The target's only tyrosine sits near the start of a strand, a short loop away from a helix. Together, that helix and strand form the site on this BON domain-containing protein from Actinoplanes rishiriensis, and the binder is a nanobody.

Target sequence: MTPFTSGSPGEPDRGFAASPTPADVDLAVHAAHCLVEALAGDTYEIAVQAQNGVVVLEGVVASDRARTFAHRVVWAVPAVRDVSNRLVVA

Starting nanobody: QVQLVESGGGLVQAGGSLRLSCAVSGRITDSLLIGWFRQAPGKEREFVATIFWGDGNTLYADSVKGRFTISRDTAKNMVFLQMNSLKIEDTALYYCAVSFLEGGVVYIRRKNDDYWGQGTQVTVSS

The predicted pose of the binder on its target:
Amino acid sequence: MTPFTSGSPGEPDRGFAASPTPADVDLAVHAAHCLVEALAGDTYEIAVQAQNGVVVLEGVVASDRARTFAHRVVWAVPAVRDVSNRLVVA
Amino acid sequence: QVQLVESGGGLVQAGGSLRLSCAVSGRITDSLLIGWFRQAPGKEREFVATIFWGDGNTLYADSVKGRFTISRDTAKNMVFLQMNSLKIEDTALYYCAVSFLEGGVVYIRRKNDDYWGQGTQVTVSS
């Protein structure tokens, strides 16, 4: 089952939480691109989102080193207040 | 699935301009984030600019702000990187890459068999 409708794949259930602000979206985009930059040569599937400066990372990386590095990279992104690292090694 | 092909690189004098193109094909949706990255010899790959296909919103690395402009042409399925005021340090192999933004969530994915593509070389001379 896809986590999203066919037109909006991967959309989380946010019916009860605040909608993402433009600042949240910009932070998620910035963090995601820093990860693409930093994890060059790795395999991964990561969902990145932000709420009020907290960046949430969900998905799969190839090693514990990659998981730890991803955390450090995202902490270095401007405006990040905290990182919730939910990545799983596969 | 989406395919990207870079073009438009070349040799240019410092202070000059060049426009890179990224041809987008396959399943194109409003959720695409298409970005440019570059890699200079002996350096790590770095982010340059990204554009959201859905609304045209953009984000730039600090090193290129004010000099580079990313844009899209939804009728031709093209993304462009207009590079002005080029410096020797902009010399690099330039790649375009895709990710997805949906519902405030950015999805990034790379597999072992994925390649960045061949890229397009930009060489800035004095």

Every structure and outcome here is a computational prediction, and none comes from an assay. Numbering is sequential along each chain, not by an antibody scheme. Mutations are always in the binder, and each trial modifies the incumbent, the best design so far.

## Trial 1: position 105

Q: Is p.Val105Thr likely to harm binding?

A: No, it is likely beneficial, and is kept. In CDR3, valine rests against target Ala47 and Gln49. Threonine has a similar shape and keeps the Ala47 contact, while its hydroxyl hydrogen-bonds to Gln49, which probably explains the gain.

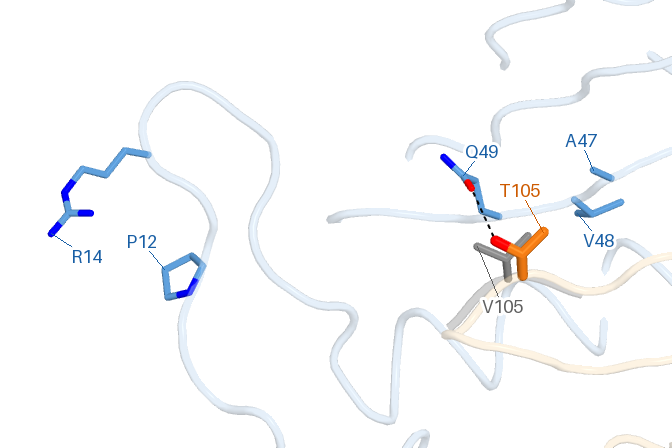
The p.Val105Thr site with target Ala47, Val48 and Gln49, showing the old side chain gray, the new orange and the target blue. In every panel, a dashed line is a polar contact in that particular model; some don't hold up in repeat predictions, and the text doesn't count them.

## Trial 2: positions 103, 108 and 109

Q: Does p.Gly103Ile + p.Ile108Thr + p.Arg109Tyr weaken or strengthen the predicted grip?

A: It weakens it greatly, and the binder cannot be placed reliably. In the incumbent's CDR3, Gly103 grazes target Pro20, Ile108 nestles among target Leu35, Val36, Tyr44 and Ile46, and Arg109 lies against target Glu45. A smaller, polar residue plausibly suits that greasy pocket poorly, but no mutation is isolated.

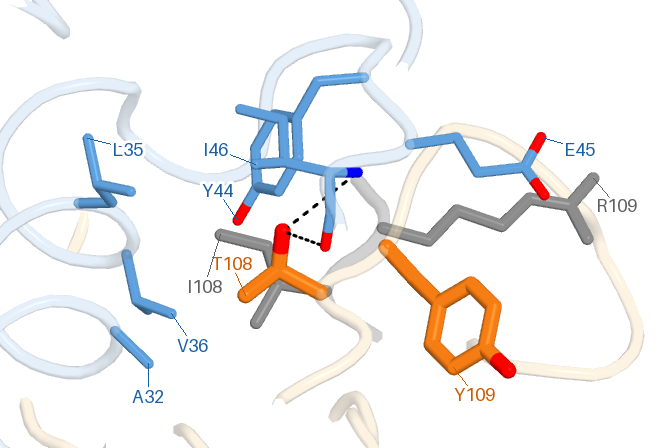
The p.Ile108Thr + p.Arg109Tyr sites with target Leu35, Val36, Tyr44, Glu45 and Ile46.

## Trial 3: position 110

Q: Should p.Arg110Glu bind worse than the incumbent?

A: No, it is predicted to bind better, and is kept. Both CDR3 residues lie against target Tyr44 and pair with its backbone, but glutamate adds another hydrogen bond to it. Binder framework residue Arg45 also gains contact with target Val36 and Ala40, bonding to the Val36 backbone.

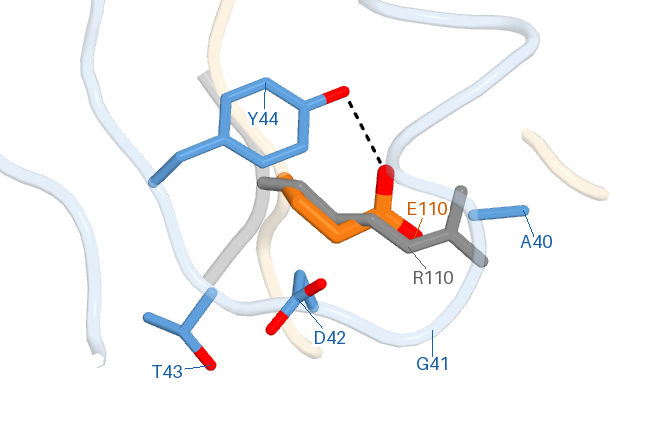
The p.Arg110Glu site with target Ala40 through Tyr44.

## Trial 4: positions 52, 57 and 111

Q: Is p.Phe52Gln + p.Asn57Arg + p.Lys111Gly likely to harm binding?

A: No, it is likely beneficial, and all three are kept. In CDR2, Arg57 turns a glancing contact with target Asp26 into a salt bridge. Gln52 and CDR3's Gly111 brush target Val25 and Thr43 respectively, where their predecessors had no lasting contact. This trial cannot apportion the credit.

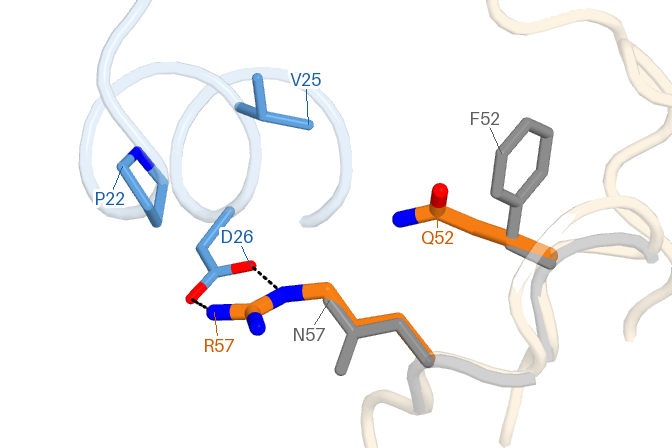
The p.Phe52Gln + p.Asn57Arg sites with target Pro22, Val25 and Asp26.

## Trial 5: positions 103, 105 and 107

Q: Does p.Gly103Ser + p.Thr105Ala + p.Tyr107Phe weaken or strengthen the modelled grip?

A: It weakens it, so the incumbent stays. Ser103 only skims the target, and Phe107 meets target Ala47 as tyrosine does. Ala105 retains target Gln49 but loses Ala47, and binder Thr50 loses its hydrogen bond to target His33. Thinner coverage of the strand may contribute.

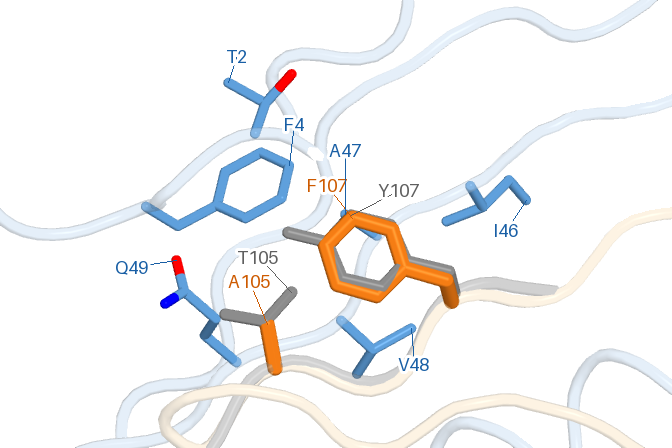
The p.Thr105Ala + p.Tyr107Phe sites with target Ile46 through Gln49.

## Trial 6: position 103

Q: Should p.Gly103Asp bind worse than the incumbent?

A: No, about the same is predicted, and glycine stays. Either residue merely grazes target Pro20, so the added charge probably has little to engage.

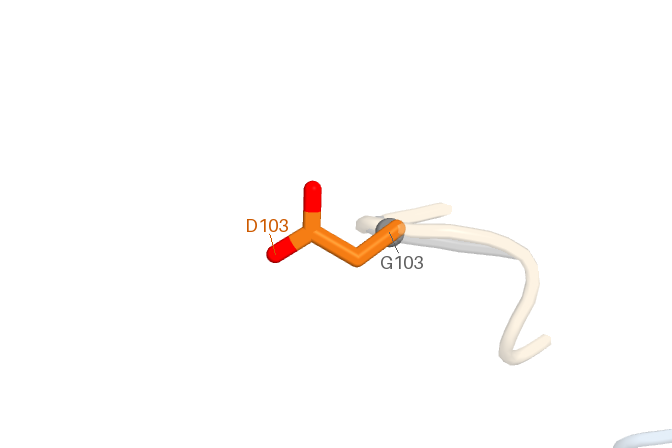
The p.Gly103Asp site, with no target residue close enough to draw.

## Trial 7: position 99

Q: Is p.Ser99Ala likely to harm binding?

A: Yes, likely severely. A faint touch on target His33 disappears, as does binder Leu59's contact with target His30. These small losses hardly explain the result; serine's hydroxyl may help shape CDR3.

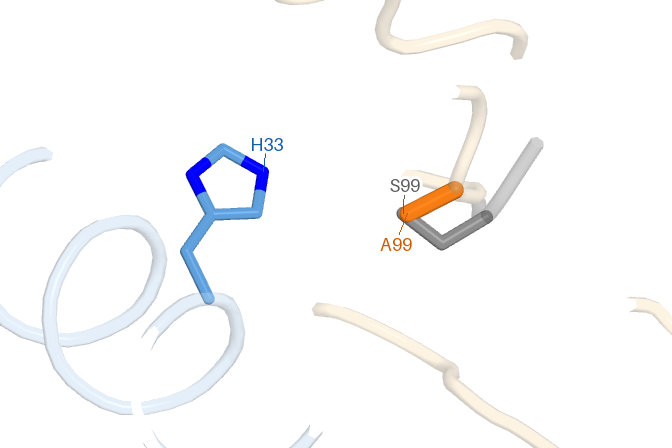
The p.Ser99Ala site with target His33.

## Trial 8: positions 99, 110 and 112

Q: Does p.Ser99Ala + p.Glu110Met + p.Asn112Asp weaken or strengthen the predicted grip?

A: It weakens it greatly. Met110 keeps the backbone pairing with target Tyr44 but loses the extra hydrogen bond, while Asp112 just reaches target Thr43. Since Ala99 alone is so costly, the other mutations cannot be judged.

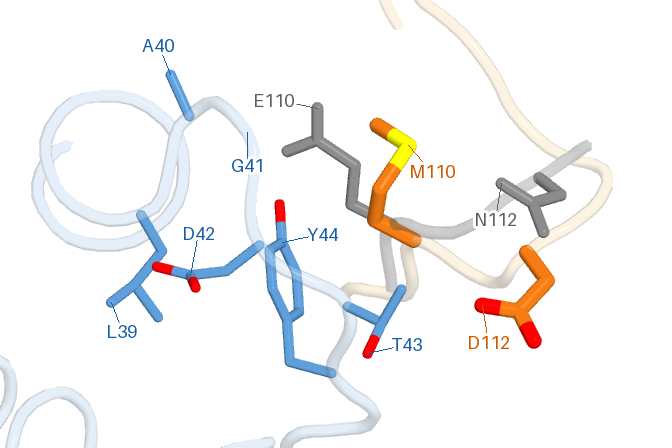
The p.Glu110Met + p.Asn112Asp sites with target Leu39 through Tyr44.

## Trial 9: position 109

Q: Should p.Arg109Gly bind worse than the incumbent?

A: Yes, far worse by prediction. Arginine forms a salt bridge with target Glu45, whereas glycine only brushes target Tyr44. The binder shifts, and its Arg45 and Phe47 lose hydrogen bonds to the target helix. Lost charge and added flexibility may both matter.

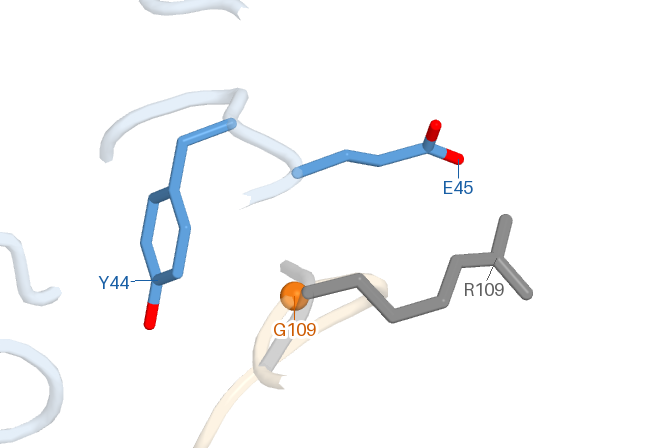
The p.Arg109Gly site with target Tyr44 and Glu45.

## Trial 10: position 99

Q: Is p.Ser99Leu likely to harm binding?

A: Yes, likely severely. Leucine presses more fully against target His33, but binder Arg45 loses its Val36 hydrogen bond and binder Leu59 leaves target Val29. With alanine also faring badly, this position seems to favor a small polar side chain.

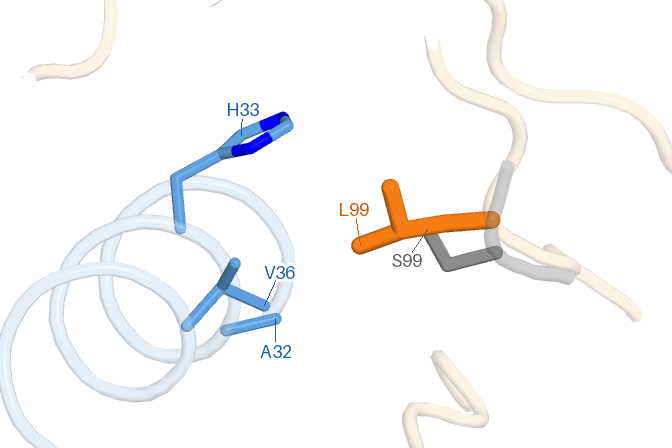
The p.Ser99Leu site with target Ala32, His33 and Val36.

## Trial 11: positions 59, 105 and 107

Q: Does p.Leu59Val + p.Thr105Tyr + p.Tyr107Asn weaken or strengthen the computed grip?

A: It weakens it greatly, although Tyr105 adds a hydrogen bond to target Glu58. In CDR2, Val59 trades target Val29 and His30 for Pro22 and Val25, while Asn107 scarcely reaches target Ala47. Binder Arg45 and Phe47 lose their helix hydrogen bonds, suggesting poorer overall seating.

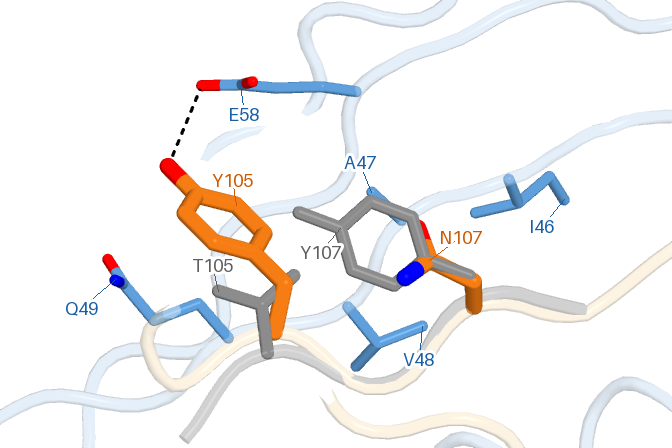
The p.Thr105Tyr + p.Tyr107Asn sites with target Ala47, Gln49 and Glu58.

## Trial 12: position 110

Q: Should p.Glu110Gln bind worse than the incumbent?

A: Yes, it is expected to bind far worse. Glutamine keeps the backbone pairing with target Tyr44 but swaps the extra Tyr44 bond for bonds to the backbone of target Leu39 and Asp42. Binder Arg45 again loses its Val36 bond. The side chains are nearly identical in shape, so the negative charge probably matters.

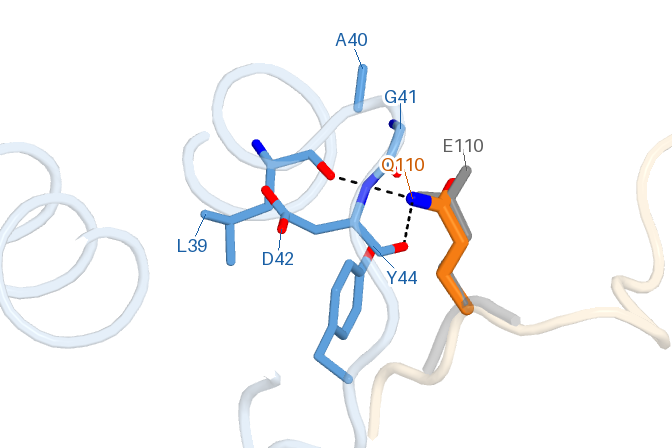
The p.Glu110Gln site with target Leu39, Asp42 and Tyr44.

## Trial 13: positions 50 and 55

Q: Is p.Thr50Gln + p.Asp55Asn likely to harm binding?

A: No, it is likely beneficial, and both CDR2 mutations are kept. Gln50 preserves the hydrogen bond to target His33 with less packing, and position 55 has no lasting contact either way. Binder Glu110 gains a bond to the target Gly41 backbone, while some helix contacts fade. The cause of the gain is unclear.

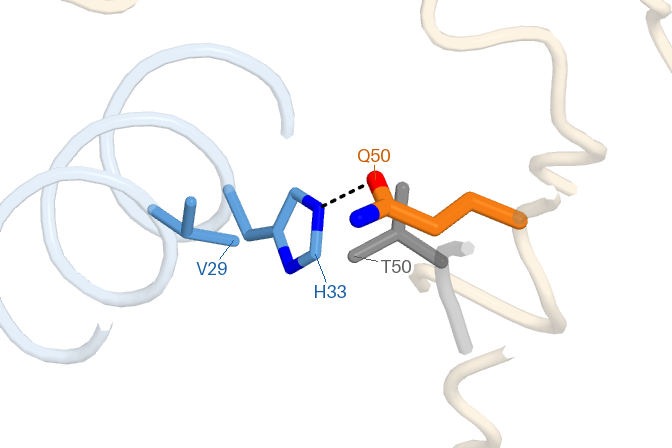
The p.Thr50Gln site with target Val29 and His33.

## Trial 14: positions 107, 108 and 110

Q: Does p.Tyr107Trp + p.Ile108Gly + p.Glu110Gln weaken or strengthen the predicted grip?

A: It weakens it greatly, leaving no trustworthy pose. Tryptophan enlarges the ring beside target Ala47, glycine removes the side chain wedged between helix and strand, and Gln110 is already costly alone. Their shares cannot be separated.

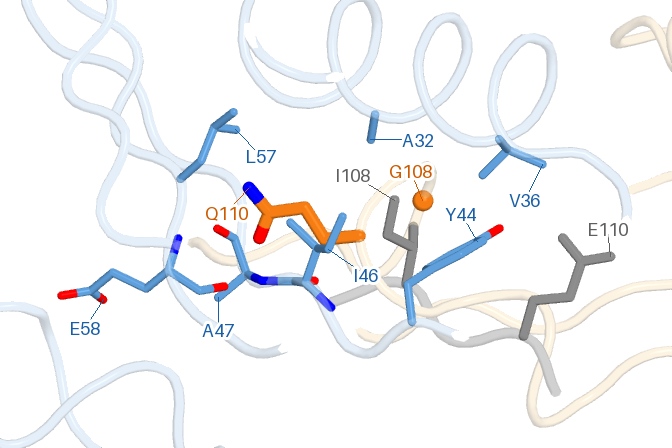
The p.Ile108Gly + p.Glu110Gln sites, laid onto the incumbent's pose, with target Ala32, Val36, Tyr44 and Ile46.

## Trial 15: position 50

Q: Should p.Gln50Glu bind worse than the incumbent?

A: No, about the same is predicted, and glutamine stays. Glutamate also hydrogen-bonds to target His33 and adds some packing. Unlike position 110, this one seems indifferent to the choice of acid or amide.

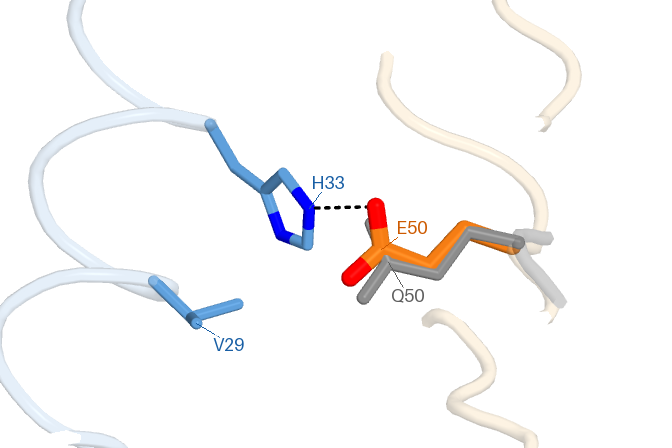
The p.Gln50Glu site with target Val29 and His33.

## Trial 16: positions 99 and 111

Q: Is p.Ser99Ala + p.Gly111Arg likely to harm binding?

A: Yes, likely severely. Neither residue at 99 holds the target, and Arg111 loses glycine's light touch on target Asp42 and Thr43. The binder moves, pulling its Phe37 and Arg45 off target Val36. Ala99 could account for the outcome alone.

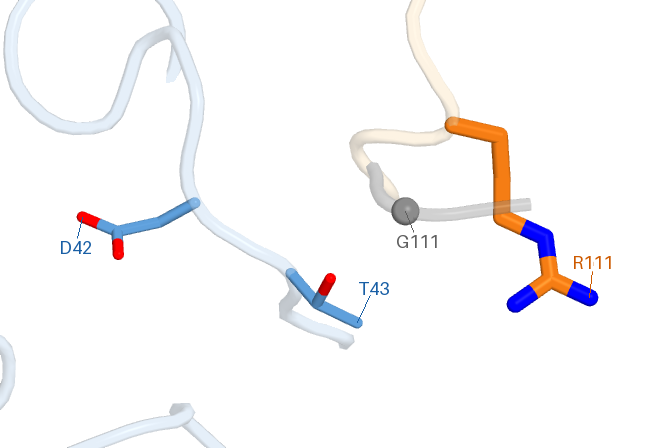
The p.Gly111Arg site with target Asp42 and Thr43.

## Trial 17: positions 105, 109 and 110

Q: Does p.Thr105Ile + p.Arg109Pro + p.Glu110Arg weaken or strengthen the modelled grip?

A: It weakens it greatly. Ile105 loses the hydrogen bond to target Gln49, Pro109 loses the salt bridge to target Glu45, and Arg110 no longer pairs with target Tyr44. Proline may distort the strand pairing, though it is not tested alone.

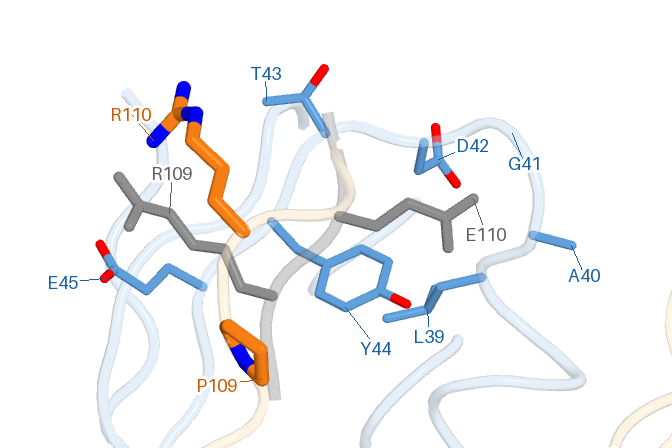
The p.Arg109Pro + p.Glu110Arg sites with target Gly41, Tyr44 and Glu45.

## Trial 18: position 111

Q: Should p.Gly111Lys bind worse than the incumbent?

A: Yes, far worse by prediction. The restored lysine makes no lasting contact, binder Glu110 loses its bond to target Gly41, and binder Arg45 loses packing against target Val36 and Glu37. Glycine may let CDR3 turn closely past the target loop, which would also fit the arginine result.

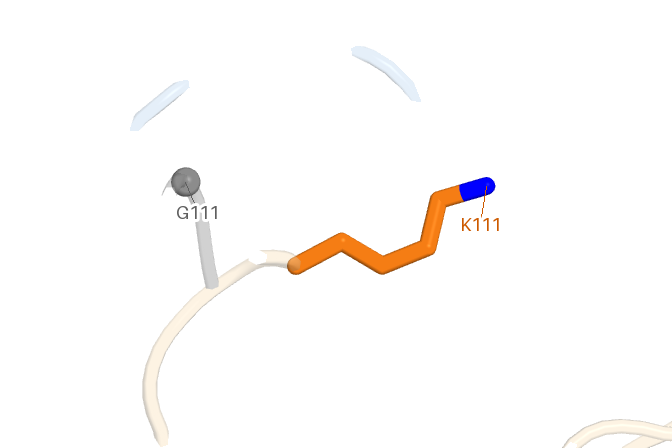
The p.Gly111Lys site, with the incumbent laid onto the new pose and no target residue close enough to draw.

## What the target wants

The overall best design comes from trial 13 and is predicted to bind far better than the start, with a confidently modelled interface. It carries p.Thr50Gln + p.Phe52Gln + p.Asp55Asn + p.Asn57Arg + p.Val105Thr + p.Arg110Glu + p.Lys111Gly.

Final sequence: QVQLVESGGGLVQAGGSLRLSCAVSGRITDSLLIGWFRQAPGKEREFVAQIQWGNGRTLYADSVKGRFTISRDTAKNMVFLQMNSLKIEDTALYYCAVSFLEGGTVYIREGNDDYWGQGTQVTVSS

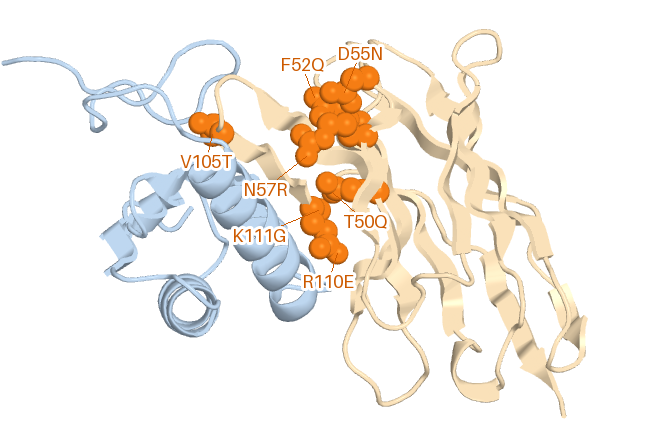
The final complex, with the target pale blue, the binder pale orange and side chains that differ from the start as orange spheres.

The predictions favor a CDR3 that runs alongside the target strand, with binder Val106, Ile108 and Glu110 pairing backbones with target Val48, Ile46 and Tyr44. Hydrophobic side chains at 106 and 108 also reach the helix, though neither is mutated alone. Around them, the favored choices are threonine at 105 for target Gln49, an aromatic ring at 107 over Ala47, arginine at 109 for Glu45, and glutamate at 110 for Tyr44.

On the helix, binder framework residues Phe37, Arg45 and Trp116 cover target Val36, while Phe47 and a hydrogen-bonding side chain at 50 meet target His33.

The predictions disfavor replacing binder Ser99 with a nonpolar residue, removing the charged side chains at 109 or 110, and putting a long basic residue at 111. Serine at 99 and glycine at 111 hardly contact the target, yet both appear to support the residues that do.